A binder for this site has to cover a largely nonpolar stretch of β-sheet while accommodating the charged side chains and loop backbone around it, where burying a polar group without a partner is costly. The target is a glycoside hydrolase family 97 C-terminal domain-containing protein from Bacteroides uniformis, and the binder is a 64-residue miniprotein of two helices joined by a loop. All structures and outcomes here come from computation, and none is measured in an assay.

Target: MENHLTSLCDTPKAYEGQPGFEVLRTVPGTWDEIRVPLARMNEHVTVARRSGSDWWVGSLNNGAERNLKLELDFLSEGDYQATIYTDAEDVDRNPNHLDRQVRKVTRKDIIELNLAKDGGALLHIRRL

Starting binder: DKEKIEKEYEKTMDKMEKLFDKFMKAMSEKISAKEFRKIQKQLFKDMMKALKKLIELKEKLAKQ

The two are predicted to dock like this:
Amino acid sequence: MENHLTSLCDTPKAYEGQPGFEVLRTVPGTWDEIRVPLARMNEHVTVARRSGSDWWVGSLNNGAERNLKLELDFLSEGDYQATIYTDAEDVDRNPNHLDRQVRKVTRKDIIELNLAKDGGALLHIRRL
Amino acid sequence: DKEKIEKEYEKTMDKMEKLFDKFMKAMSEKISAKEFRKIQKQLFKDMMKALKKLIELKEKLAKQ
């Protein structure tokens, strides 16, 4: 019982039908493991958390645009589906618009993350 | 002492977990892009502070 999260049960109805609400509905109630697979002080940090066979990965960026190459060697052997959320290019005009990409991955794959200034990315990596 | 350093490391890791939860919540909220980036910017600062402390604590443990 290392970690237990239940805060999302109080999510207002207004979140339904939005990309962000989709993320809330998939967050597990507990976490088994946390890692920092990629970081550079004062530039960026990527945190990965595991619940069961699934991983949730978040990347936070400073004020400079950058491309990150996220190695997935924290995954166990097997096939996974990665759902990747990043800020959309038109987010200033459509504040709820996130880019959403889905792809199959294994531990041998690398995911390229294009991070905006003061932006971030969220990944849900589900074991198939 | 080694035990105190390890306890502080665990506390800092717990802090990083809470910051990660706040990030996931911010990604899911219906807010403007400007508000979202303001929240992410603050979370980035807090995450960097926690990361710096973890590196310092790891270094202290290696010297024990």
């Amino acid at each position: 019982m290392e970690n237990h999260l239940t805060s999302l049960c109080d999510t207002p109805k207004a979140y339904e039908g939005q990309p962000g609400f989709e993320v809330l509905r998939t967050v597990p109630g507990t976490w088994d493991e946390i890692r920092v697979p990629l970081a550079r002080m004062n530039e960026h940090v990527t945190v990965a958390r595991r619940s069961g066979s699934d991983w949730w990965v978040g990347s936070l960026n400073n004020g400079a645009e950058r491309n990150l190459k996220l190695e997935l060697d924290f995954l166990s052997e097997g096939d996974y589906q990665a759902t990747i959320y990043t800020d959309a290019e038109d987010v200033d005009r459509n504040p709820n618009h996130l880019d959403r990409q889905v792809r199959k991955v294994t531990r041998k794959d690398i995911i390229e993350l294009n991070l905006a200034k003061d932006g971030g990315a969220l990944l849900h990596i589900r074991r198939l | 002492d080694k035990e105190k350093i390890e306890k502080e490391y665990e506390k800092t890791m717990d802090k990083m977990e809470k910051l990660f939860d706040k990030f996931m919540k911010a990604m899911s909220e219906k807010i403007s892009a400007k508000e979202f980036r303001k929240i992410q910017k603050q979370l980035f600062k807090d995450m960097m502070k926690a990361l710096k402390k973890l590196i310092e604590l790891k270094e202290k443990l290696a010297k024990q």

Each mutant is built from, and compared with, the best binder so far, called the template.

## Arg37Lys

Arg37, in the binder's second helix, forms a salt bridge with target Asp87 and lies against Asp118. Should Arg37Lys be made, predicted recognition of the target continues essentially unaltered. Lysine pairs with target Asp92 instead and hydrogen-bonds to the Lys117 backbone, so this acidic loop region seems to accommodate either cation. The template keeps arginine.

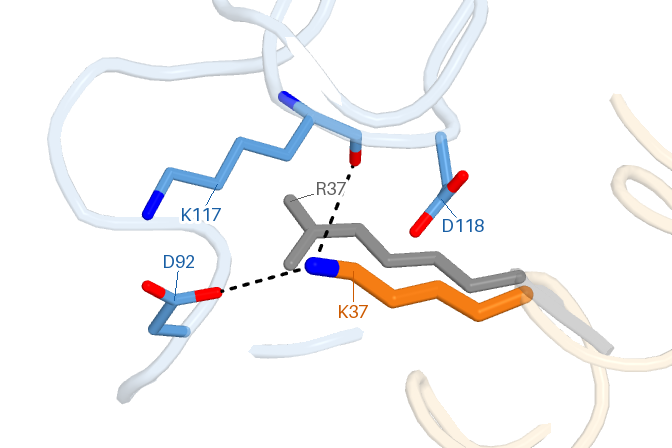
Arg37Lys near target Asp92, Lys117 and Asp118 (blue), with the old side chain (gray) overlaid on the new pose (new side chain orange). Only one of the repeated predictions is pictured each time, with dashes for its possible hydrogen bonds; a bond that most other predictions lack is treated as absent in the text.

## Leu43Lys and Ile55Arg

In the second helix, Leu43 grazes target Leu60 and Ile55 grazes target Met41. When Leu43Lys and Ile55Arg are introduced, predicted binding is greatly weakened. Both new residues keep those marginal contacts, while binder Phe23 loses target Gly58. Unpaired charges beside nonpolar surface may be responsible, though the two mutations cannot be separated. Both are dropped.

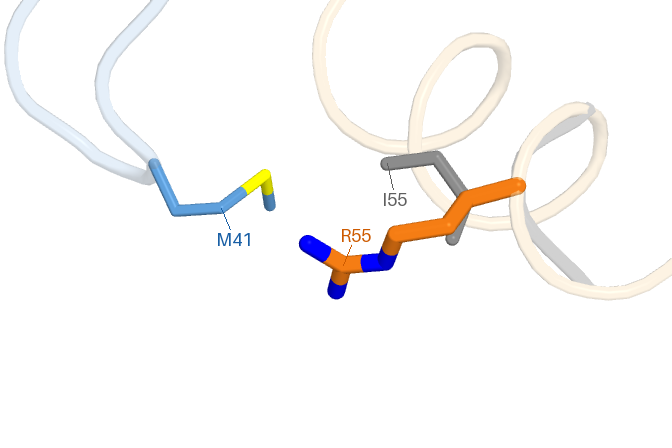
Ile55Arg beside target Met41, with the old binder superimposed on the new pose.

## Met16Gln

Met16, in the first helix, brushes target Val36 and Val47. The Met16Gln mutant is predicted to bind about as well as the template. Glutamine hydrogen-bonds to target Arg49, a gain perhaps offset as binder Met47 loses target Val45 and Val47. Methionine stays.

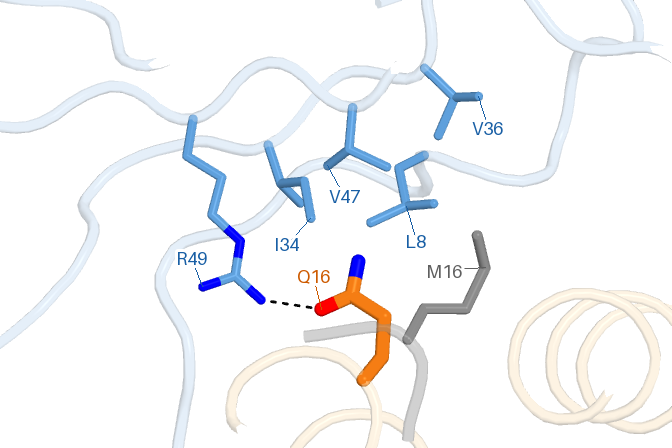
Met16Gln with target Leu8, Ile34, Val36, Val47 and Arg49.

## Ser32Arg and Ile55Val

Binder loop residue Ser32 lies just within reach of target Pro95, as Ile55 does of target Met41. Together, Ser32Arg and Ile55Val keep predicted affinity much as it was. Arginine only skims Pro95 and valine makes no lasting contact, suggesting that both positions are peripheral. Neither mutation is kept.

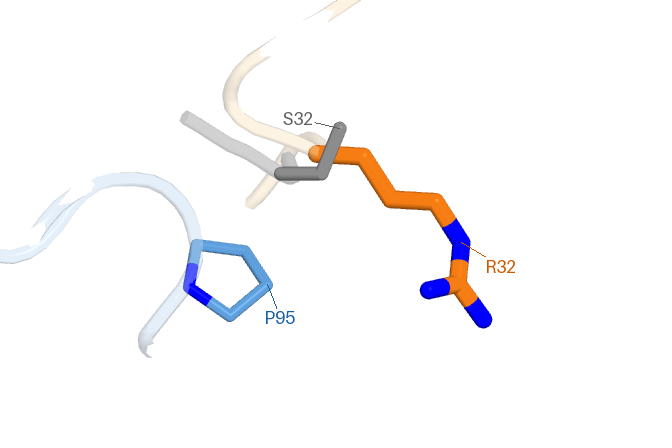
Ser32Arg beside target Pro95.

## Gln40Tyr

Gln40, in the second helix, rests against target Gly119. Under Gln40Tyr, the modelled interface becomes weaker. Tyrosine reaches target Leu60 and Asp118 and hydrogen-bonds to the backbone of Asn61 and Gly119, but binder Lys41 loses target Asp118 and binder Phe44 loses target His44. The rigid ring may make its contacts at its neighbors' expense. Glutamine is retained.

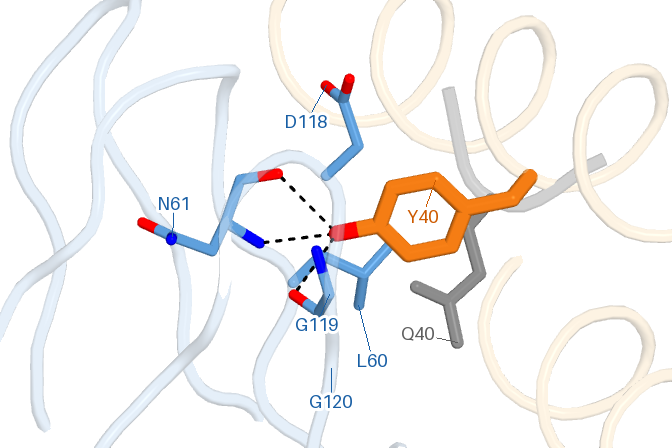
Gln40Tyr with target Leu60, Asn61, Asp118, Gly119 and Gly120.

## Phe36Tyr and Met48Leu

In the second helix, Phe36 contacts target Asp87, and Met48 spans target Met41, Asn42 and Val45. Phe36Tyr with Met48Leu is expected to weaken binding severely. Tyrosine hydrogen-bonds to Asp87, and the shorter, branched leucine no longer reaches Met41. Either the cost of desolvating a hydroxyl or the lost nonpolar contact could contribute. The template is unchanged.

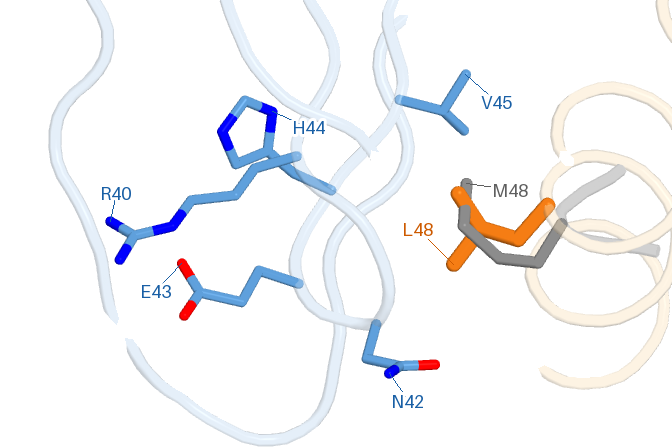
Met48Leu with target Arg40, Asn42, Glu43, His44 and Val45, the old binder overlaid on the new pose.

## Ala33Pro and Lys41Ile

Ala33, at the start of the second helix, touches target Val91, and binder Lys41 lies along target Asp118. Should Ala33Pro and Lys41Ile be made, computed recognition is essentially unaltered. Proline, often tolerated in a helix's first turn, grazes target Asn94. Isoleucine still meets Asp118, so that contact appears not to need a charge. Neither is adopted.

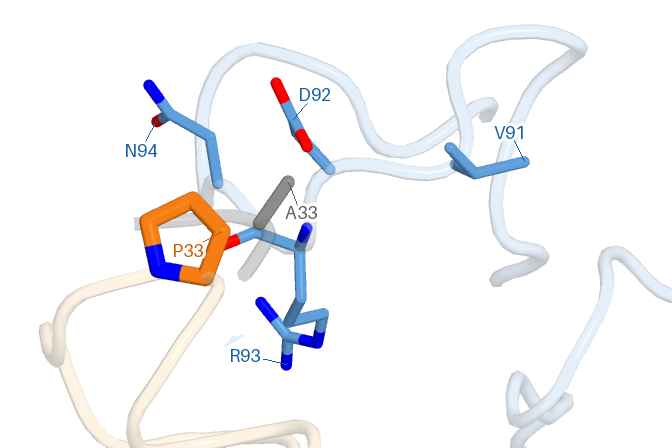
Ala33Pro with target Val91, Asp92, Arg93 and Asn94.

## Met24Ile

Met24, in the first helix, sits against target Val27 and Trp56. When Met24Ile is introduced, predicted binding is improved. Isoleucine keeps Val27 and exchanges Trp56 for Leu122, while binder Met27 moves from target Tyr85 and Leu122 to Gly120. A less flexible, branched side chain plausibly fits this nonpolar patch at a lower entropic cost. This mutant becomes the template.

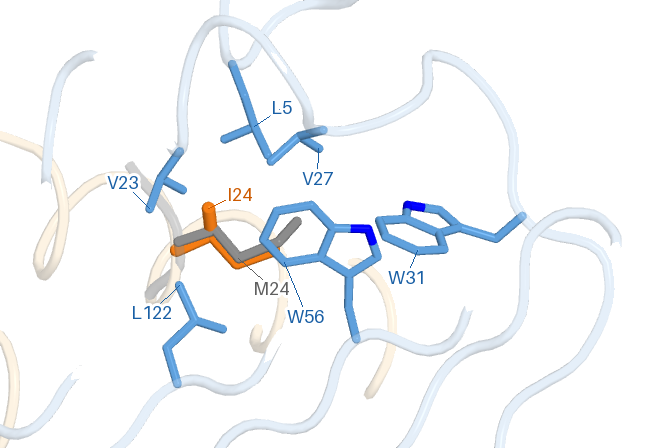
Met24Ile with target Leu5, Val23, Val27, Trp31, Trp56 and Leu122.

## Met13Phe and Gln40Ala

Met13, in the first helix, contacts target Ile34. In this template, binder Gln40 hydrogen-bonds to the backbone of target Asn61 and Gly119. The mutant carrying Met13Phe and Gln40Ala is predicted to bind far worse. Phenylalanine keeps Ile34, whereas alanine cannot make the hydrogen bonds, and binder Lys41 loses its salt bridge to target Asp118. These polar losses are a likely cause, although neither mutation is tested alone. Both are discarded.

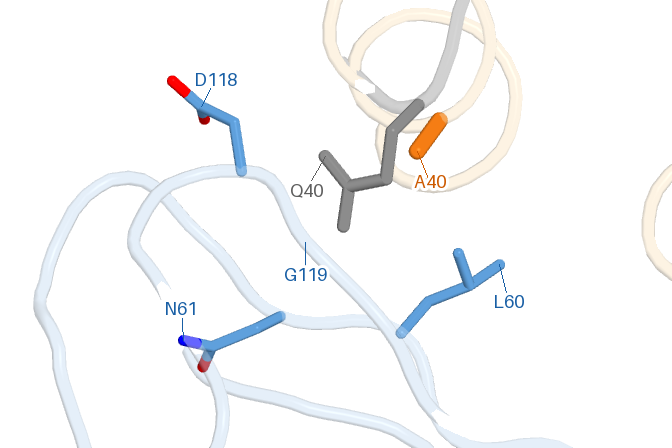
Gln40Ala with target Leu60, Asn61, Asp118 and Gly119.

## Phe23Met and Phe36Asn

Phe23, in the first helix, covers target Gly58, Leu60, Gly120, Ala121 and Leu122, while binder Phe36 meets target Asp87 and Arg93. Phe23Met and Phe36Asn together lower predicted affinity. Methionine retains only Gly58 and Leu60, asparagine hydrogen-bonds to Asp87, and binder Gln40 loses its bonds to the target backbone. Glycines leave a flat surface that a ring probably covers better, but either mutation may contribute. Both phenylalanines stay.

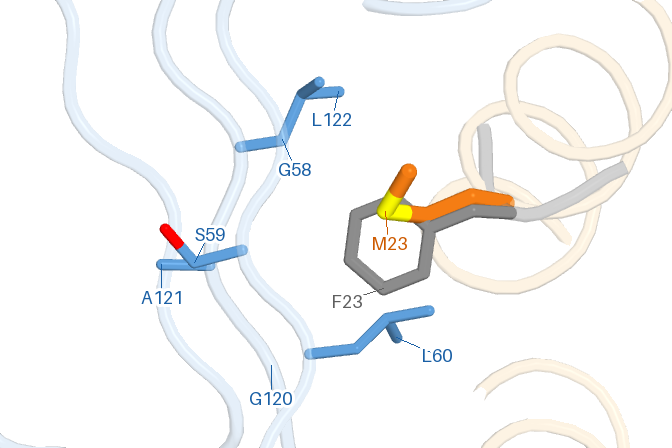
Phe23Met with target Gly58, Ser59, Leu60, Gly120, Ala121 and Leu122.

## Lys25Arg and Ser28Pro

Near the end of the first helix, Lys25 has no stable partner and Ser28 touches target Gly20 and Leu24. Under Lys25Arg and Ser28Pro, the computed interface becomes weaker. Proline adds target Val23, and arginine skims target Leu24, Val27 and Pro28. These contacts do not explain the decline, but proline, lacking an amide hydrogen, may distort the helix end. Neither is carried forward.

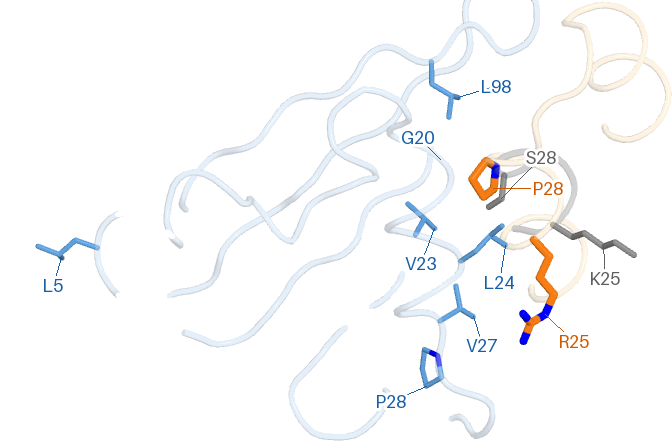
Ser28Pro and Lys25Arg with target Leu5, Gly20, Val23, Leu24, Val27, Pro28 and Leu98.

## Met13Glu and Lys30Gln

Binder Met13 rests on target Ile34, and binder loop residue Lys30 on target Pro95. Met13Glu with Lys30Gln is expected to leave binding roughly as it is. Glutamate still contacts Ile34, and glutamine hydrogen-bonds to target Gln18 and Asn96. Such bonds, if exposed, may merely replace bonds to water. The template stands.

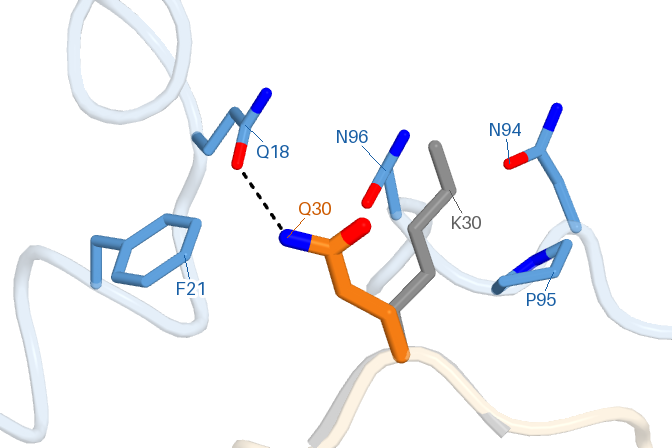
Lys30Gln with target Gln18, Phe21, Asn94, Pro95 and Asn96.

## Ile24Ala and Gln40Lys

Binder Ile24 contacts target Val27 and Leu122, and binder Gln40 bonds to the backbone of target Asn61 and Gly119. Should Ile24Ala and Gln40Lys be made, predicted recognition changes little. Alanine gives up most of the nonpolar contact, while lysine forms a salt bridge with target Asp87 and a hydrogen bond to the Asp118 backbone. A gain may be masking a loss. Neither mutation is retained.

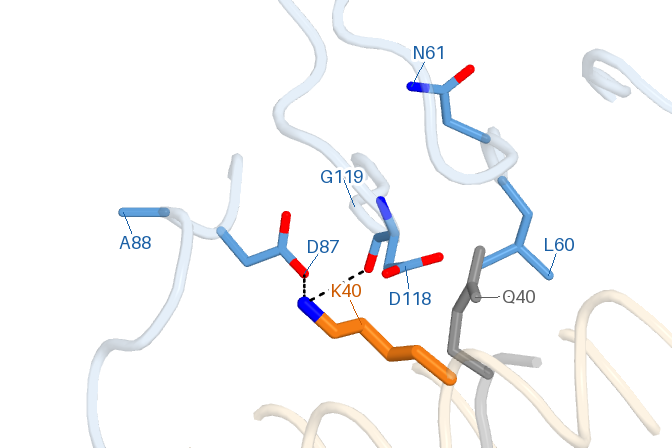
Gln40Lys with target Leu60, Asn61, Asp87, Ala88, Asp118 and Gly119.

## Met16Phe

Binder Met16 lightly touches target Ile34, Val36 and Val47. When Met16Phe is introduced, modelled binding is essentially unchanged. The ring engages these residues more fully, but binder Phe20 loses target Trp56 and binder Met47 loses target Val45. As with glutamine here, local gains seem to be balanced by losses nearby. Methionine remains.

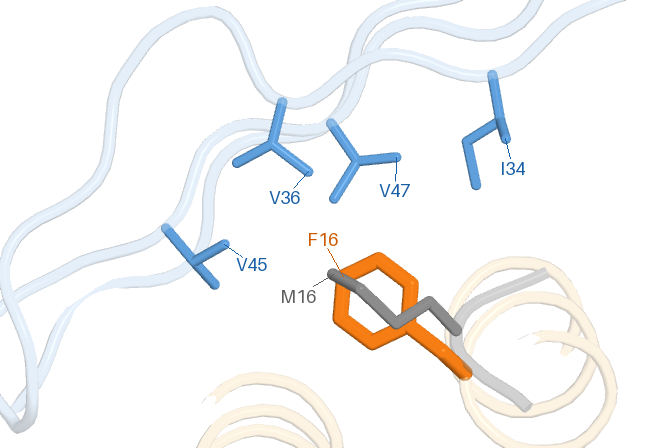
Met16Phe with target Ile34, Val36, Val45 and Val47.

## Ser32Asp and Lys52Val

Binder Ser32 now grazes target Arg93, and Lys52, in the second helix, lies against target Met41. The mutant with Ser32Asp and Lys52Val is predicted to bind worse. Aspartate finds no steady partner. Valine keeps Met41, but binder Leu51 loses it, and binder Met48 loses target Val45. Valine's poor helix propensity or an added negative charge near an acidic target loop could be responsible. Both are rejected.

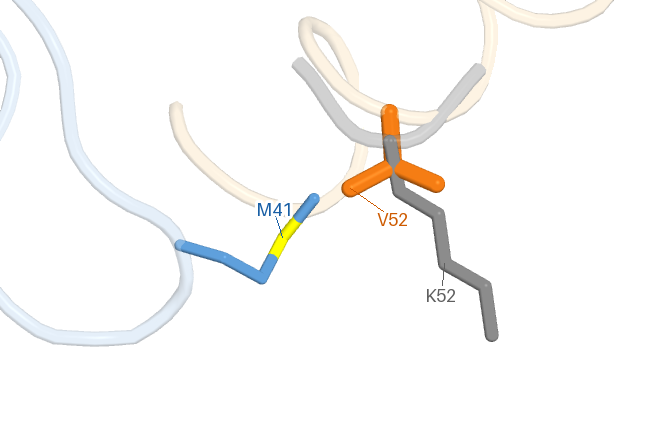
Lys52Val beside target Met41.

## Ala33Glu

Binder Ala33 touches target Arg93 in this template. Ala33Glu lowers computed affinity. Glutamate lies against target Asp90, in a loop that also carries Glu89 and Asp92, and binder Ser28 loses target Gly20 and Leu24. Charge repulsion is a reasonable inference, consistent with the earlier tolerance of uncharged proline. Alanine is kept.

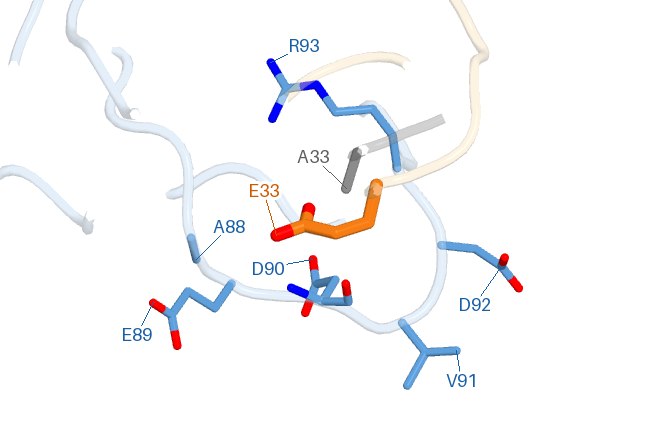
Ala33Glu with the target loop from Ala88 to Arg93.

## Glu6Ile and Phe20Leu

In the first helix, Glu6 has no persistent contact, while Phe20 covers target Val47, Arg49, Trp56, Val57 and Gly58. Under Glu6Ile and Phe20Leu, the predicted interface becomes stronger. The binder settles in a different position, with Ile6 reaching target Val23, Leu20 keeping Val47 and Arg49, and binder Ile24 meeting target Trp56. The smaller leucine may let the helix reseat while isoleucine extends the nonpolar face, but neither can be credited alone. This mutant becomes the template.

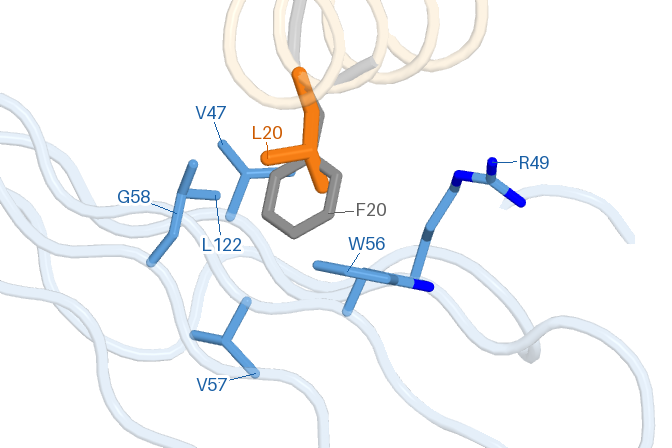
Phe20Leu with target Val47, Arg49, Trp56, Val57, Gly58 and Leu122, the old binder superimposed on the new pose.

## The resulting binder

The best design carries Glu6Ile, Phe20Leu and Met24Ile. It is predicted to bind far better than the starting binder, and its interface is modelled with confidence.

Final sequence: DKEKIIKEYEKTMDKMEKLLDKFIKAMSEKISAKEFRKIQKQLFKDMMKALKKLIELKEKLAKQ

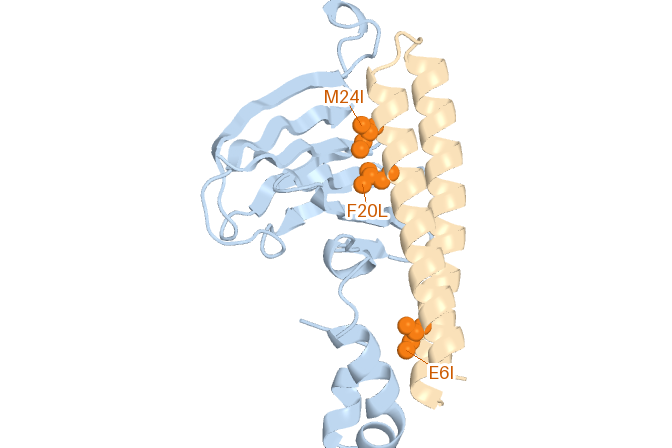
The final complex, with the target pale blue, the binder pale orange and side chains that differ from the start as orange spheres.

## What the predictions favor

On the binder's first helix, the predictions favor aliphatic side chains: Ile6 against target Val23, Leu20 against Val47 and Arg49, and Ile24 against Trp56. Of these mutations, only Met24Ile is tested alone. Binder Phe23 supplies a ring for the flat patch around target Gly58 and Gly120, and binder Met27 reaches target Trp56, Tyr85, Leu98 and Leu122. On the second helix, Phe44, Met47, Met48 and Leu51 continue the nonpolar face over the target's Met41, Val45, Val47 and Leu60.

Polar residues appear most useful where they have defined partners. Binder Glu17 and Asp21 pair with target Arg49, while position 37 suits a cation and position 40 a long, flexible hydrogen-bond donor, both near target Asp87 and Asp118. Binder position 16 tolerates polar or aromatic side chains.

The predictions disfavor glutamate at binder position 33 and tyrosine at 40. With less certainty, since these mutations come in pairs, they also argue against positive charges at 43 and 55, proline at 28, alanine at 40, aspartate at 32, valine at 52 and replacement of Phe23, Phe36 or Met48. An added contact or hydrogen bond is not enough on its own, and has to be weighed against what the neighboring residues lose.